# Fitting a nanobody to a helical site on an Anaerostipes DUF6673 protein

This site asks a binder to cover hydrophobic helix surface while also satisfying the acids, amides and lysines around it, all of which are costly to strip of water. The target was a DUF6673 domain-containing protein from Anaerostipes, and the binder was a 123-residue nanobody. All structures, and all judgments of whether a change helped, hurt or preserved binding, were computed rather than measured.

Target sequence: MSQRDDIRIWKINGQEFEFDLADADVLESMLKTFEIMDEEQKKLQKAGATVAFVRDYCNTYYRMFDNLFGPGTGDKIFGGKHNIRVCEETADDFIAFANRQVEKVNQRRNAKNQKYYPGKNQKNKSKYYGNRR

Starting nanobody: QVQLQESGGGLVQAGGSLRLSCAASERTSSIKAMGWFRQAPGREREFLAQIGRILPLTYYAESVKDRTTISRDNAKNTVYLEMNNLNADDTGIYFCAAGSSNDIEDPDDVDYWGQGTQVTVSS

Numbering is sequential along each chain, with no antibody scheme, and residues belong to the binder unless marked as the target's. Each round began from the best design so far, called the reference.

## CDR3 and the charged patches

Round 1 made N102R+E105D. N102 had no steady partner, while E105 formed a salt bridge with target K115. Going by the prediction, the pair presumably made the binder superior to the starting design, and it became the reference.

R102 lay against target L31 and Y117 and paired with target E35, while D105 turned to target K123. Arginine can cover nonpolar surface with its stem while its tip reaches an acid, which probably helped, although neither change was tested alone.

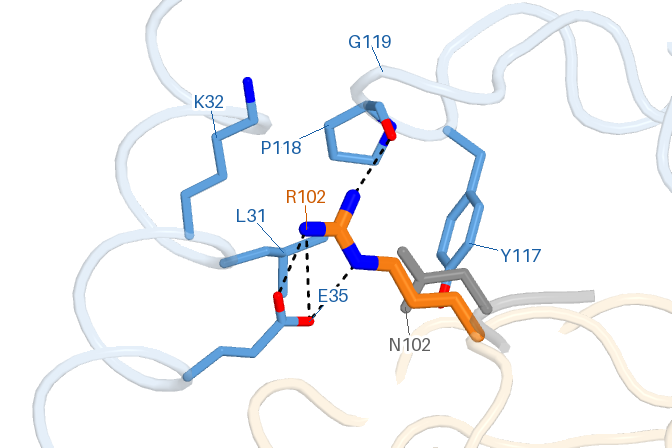
N102R beside target L31, K32, E35 and Y117, with the old side chain gray, the new one orange and target residues blue. The close-ups each come from a single predicted structure, whose polar contacts are dashed; the discussion ignores those that don't recur across predictions.

## CDR2 along the target helices

Round 2 tried R53N, replacing an arginine that formed a salt bridge with target D38. The change seemed to hurt predicted binding and was dropped. N53 found no lasting contact, presumably because a short, neutral amide offers neither the reach nor the charge.

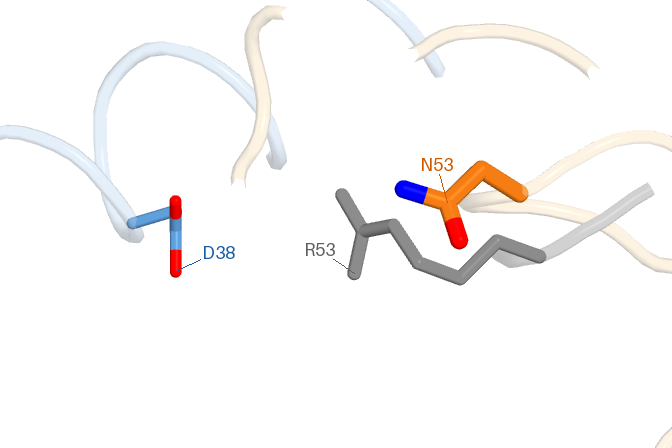
R53N with target D38.

Round 3 tried T58N. T58 rested against target N106 and hydrogen-bonded to it through both backbone and side chain. In the model, the variant looked like a far worse binder than the reference and was discarded. It could not be placed reliably, so any reason is a guess, but threonine's compact, branched shape may have supported this close approach.

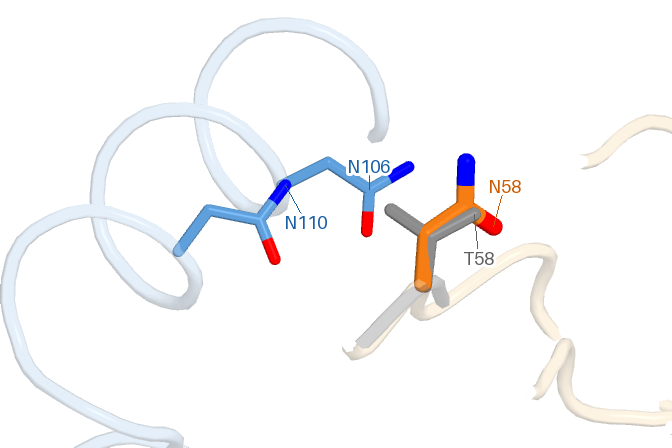
T58N laid onto the earlier design's pose, with target N106 and N110.

Round 4 concerned Y59L, at a tyrosine lying against target Q114. Predicted binding held, and the reference kept Y59. L59 only grazed target R109, N110 and Q114. The pose shifted, giving T58 and Y60 backbone hydrogen bonds to target N110 while R102 lost target Y117, so gains and losses may have cancelled.

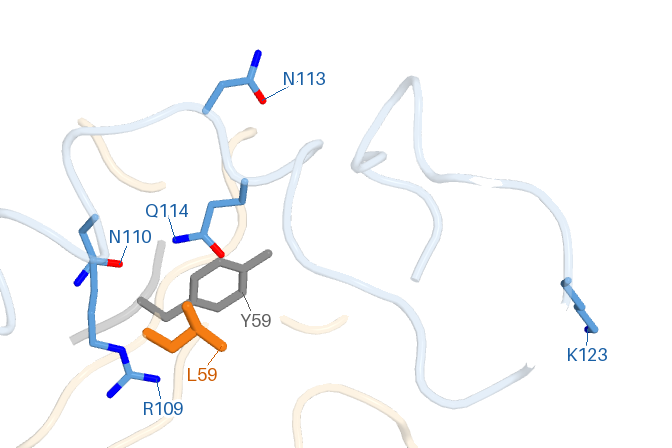
Y59L among target R109, N110, N113 and Q114.

## CDR1, CDR2 and the flanking charges

Round 5 combined S29G+S30T+I54R. S29 touched target D38, S30 had no steady partner, and I54 sat against target L31, F34 and E35. The prediction was that this variant might well bind more tightly than the reference, and all three changes were carried forward.

R54 kept the contact with target F34 and added a salt bridge to target D38. G29 merely brushed that aspartate, as T30 did target E39 and K42. Arginine plausibly suited this border between aromatic and acidic surface, but its share of the gain was not isolated.

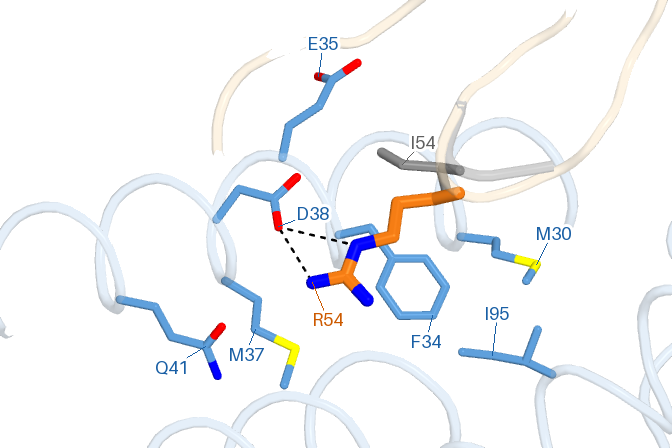
I54R near target M30, F34, E35 and D38.

Round 6 paired R53K+D103N. R53 bridged to target D38, and D103 leaned on target K120. As modelled, the pair made the binder far inferior to the reference and was rejected. No trustworthy pose emerged to explain why. Lysine keeps the charge but lacks arginine's forked hydrogen-bonding group, and asparagine removes a charge near target lysines, so either could have mattered.

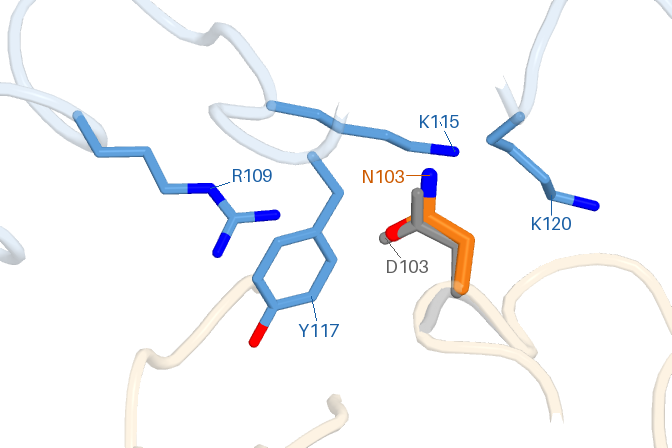
D103N laid onto the earlier design's pose, with target R109, K115, Y117 and K120.

Round 7 tried L57T+D105L. L57 contacted target V105, while D105 formed salt bridges with target K115 and K120. The combination seemed to hurt predicted binding badly and was not kept. Again the placement was too uncertain to read. Shrinking a hydrophobic contact and putting leucine beside lysines were both plausible costs.

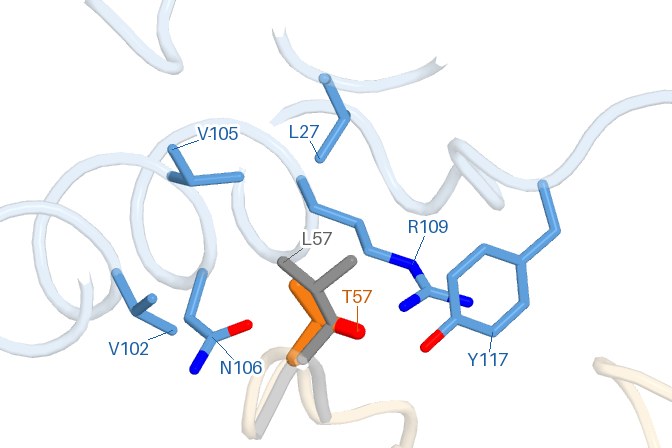
L57T laid onto the earlier design's pose, with target L27, V102, V105 and Y117.

Round 8 made P56L. The proline lay against target N99 and V102, with a backbone hydrogen bond to target N106. The variant looked like a better binder in the prediction and became the reference.

L56 still touched target N99 and made backbone hydrogen bonds to both target N99 and N106. R54 also gained one to target N99, although T58 lost one to target R109. Proline has no backbone NH and restricts loop shape, so the benefit may have come from freeing the backbone as much as from adding leucine.

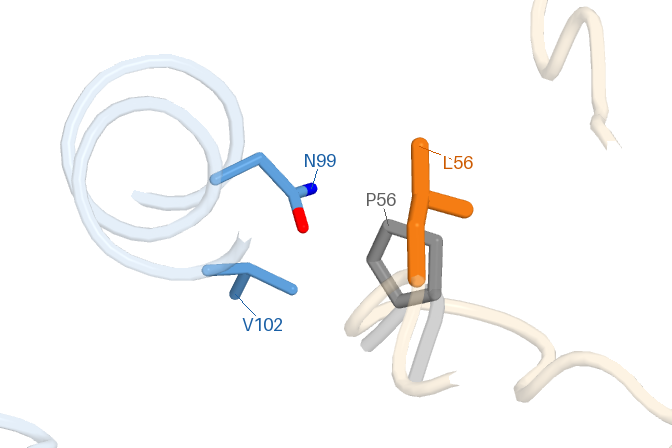
P56L with target N99 and V102.

Round 9 concerned R54K+L57T+Y59V. R54 engaged target F34, D38 and N99; L57 lay against target V102, Y116 and Y117; and Y59 touched target Q114 and K115. Predicted binding worsened sharply, so the reference stood.

The variant adopted a different pose. K54 kept the backbone bond to target N99 but paired with target D92, T57 retained only target V102, and V59 had no steady contact. L57T had now appeared in two large losses, which cast suspicion on it without separating it from its companions.

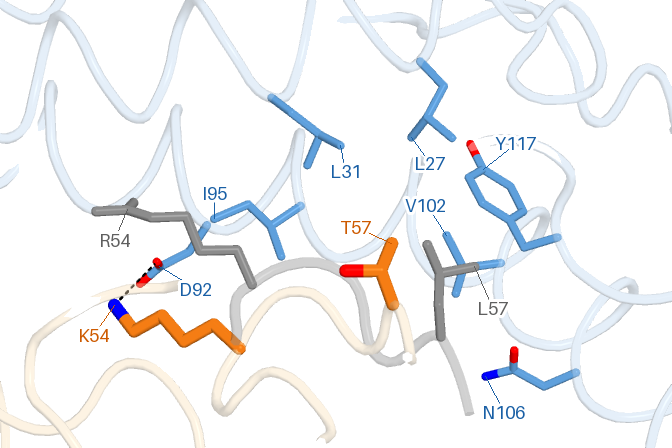
L57T and R54K with target L27, L31, D92, V102 and Y117.

Round 10 tried T30S, reverting a residue that rested on target E39. Taken alone, this variant was expected to bind about as tightly as the reference, which kept T30. S30 lightly touched target E39 and K42, suggesting that threonine's extra methyl contributed little.

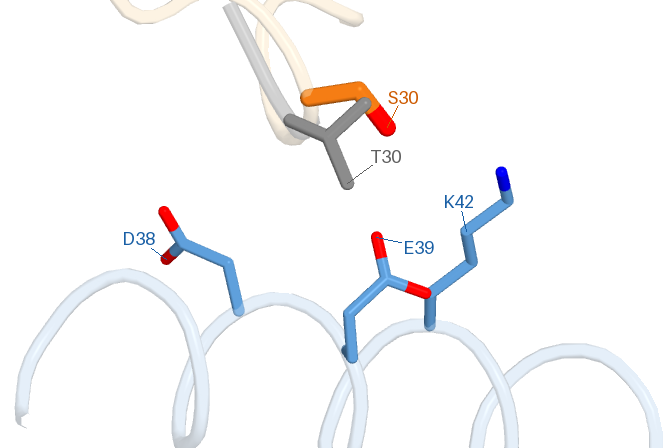
T30S near target D38, E39 and K42.

Round 11 tried R53F, again at the salt bridge to target D38. By the prediction, it presumably made the binder inferior to the reference, and R53 stayed. F53 made no steady contact, although T58 regained its backbone bond to target R109. Bulk apparently could not stand in for arginine opposite an aspartate.

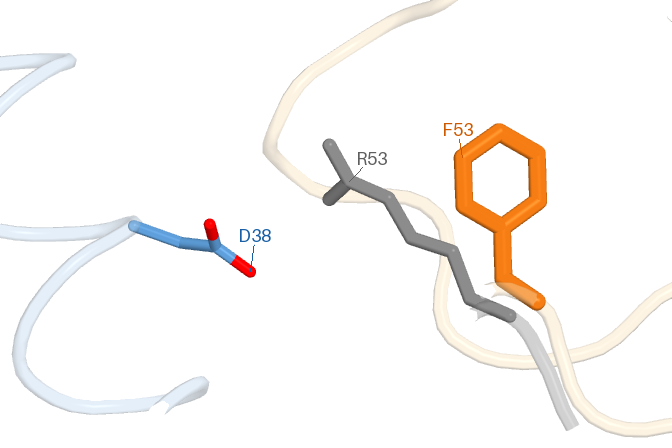
R53F with target D38.

## CDR3 and the polar side of CDR2

Round 12 made D105G, at an aspartate paired with target K115. The change seemed binding-neutral in the model and was not adopted. G105 had no steady partner, and the pose shifted: L55 traded target L21 for L31, L57 lost target Y116, and Y59 lost target Q114. The salt bridge appeared dispensable, perhaps because water competes well for such charges.

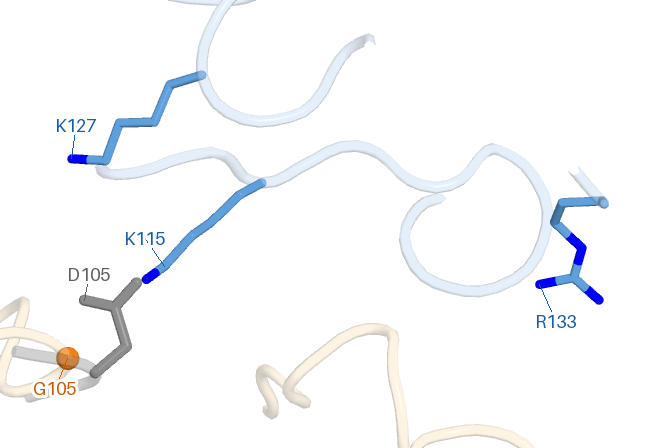
D105G with target K115, K127 and R133.

Round 13 combined R102K+D103M. R102 bridged to target E28 and E35 and lay against target L31 and Y117, while D103 touched target K115 and Y117. The modelled variant looked like a worse binder than the reference and was set aside.

In a shifted pose, K102 only just reached target E35, M103 had no steady contact, and E62 lost its hydrogen bond to target N113. Lysine may have been unable to span two acids as arginine did, though D103M could share the blame.

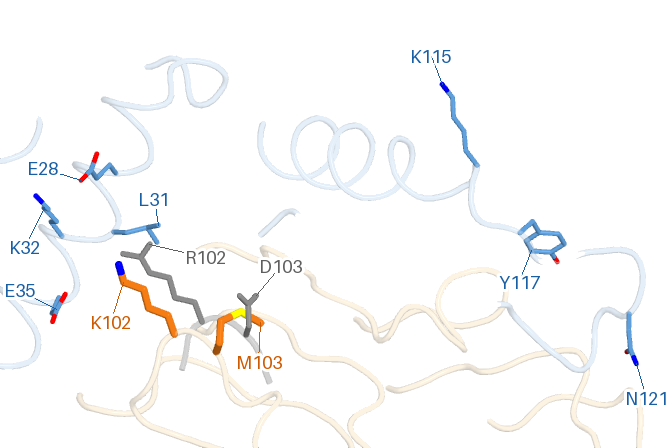
R102K and D103M among target E28, L31, E35, K115 and Y117.

Round 14 concerned D108G, at a residue with no steady hold on the target. Predicted binding held, and the reference was unchanged. G108 was equally uninvolved, which probably explains the tolerance, although some contacts of L57, T58 and E62 were lost and T58 gained a backbone bond to target R109.

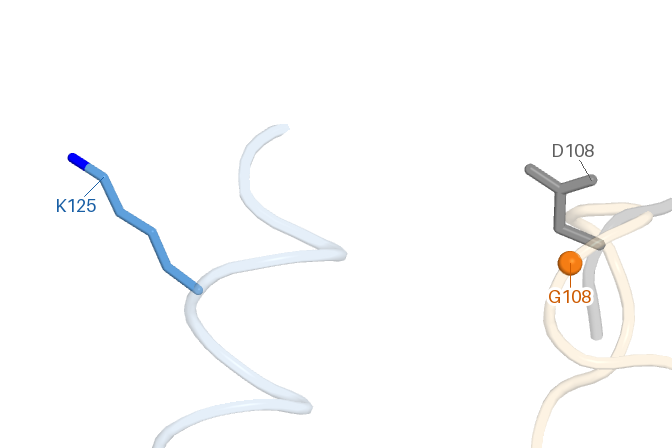
D108G with target K125.

Round 15 paired T58Q+D105Q. T58 sat against target N106 and hydrogen-bonded to target N106, N110 and Y116, while D105 bridged to target K115. The computation suggested that this variant might well bind less tightly than the reference, and it was dropped.

Q58 kept target N106 and N110 but lost the backbone bond to target Y116, and Q105 found no partner. The pose shifted, and D103 lost target K115. Since glycine had been tolerated at 105 and asparagine had not at 58, T58Q was the likelier cause, though it was not isolated.

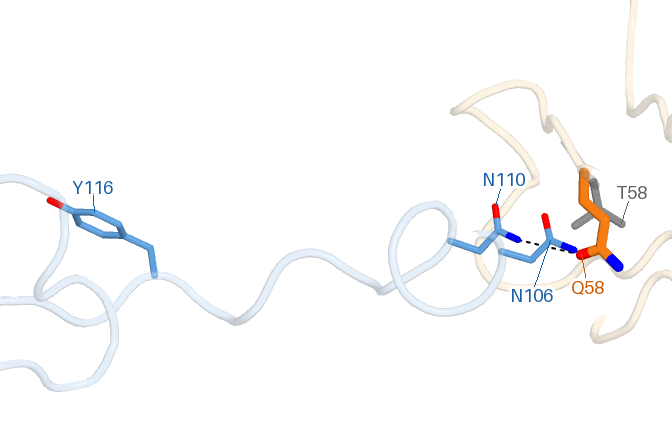
T58Q with target N106, N110 and Y116.

## The whole interface

The best design came from round 8 and carried S29G+S30T+I54R+P56L+N102R+E105D. It was predicted to bind far better than the start, with a confidently modelled interface.

Final nanobody: QVQLQESGGGLVQAGGSLRLSCAASERTGTIKAMGWFRQAPGREREFLAQIGRRLLLTYYAESVKDRTTISRDNAKNTVYLEMNNLNADDTGIYFCAAGSSRDIDDPDDVDYWGQGTQVTVSS

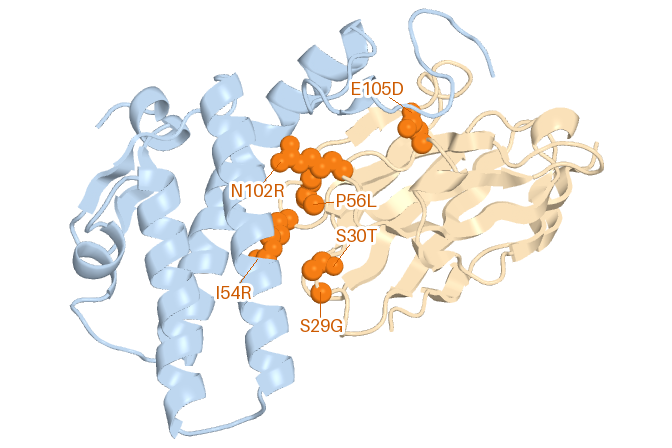
The final complex, with the target pale blue, the binder pale orange and side chains that differ from the start as orange spheres.

The predictions favored an interface carried by CDR2, with support from CDR3. They favored arginines facing the acidic helix: R53 and R54 at target D38, and R102 at target E28 and E35, with the single-change evidence confined to R53. In the middle, the best model placed leucines at 55 and 57 on hydrophobic surface, leucine rather than proline at 56 for backbone bonding to target N99, and a compact threonine at 58 beside target N106.

Positions 30, 59, 105 and 108 each tolerated a substitution. The predictions argued against replacing R53 or putting an amide side chain at 58 and, less certainly because those changes came in groups, against threonine at 57, lysine in place of the arginines, or giving up D103.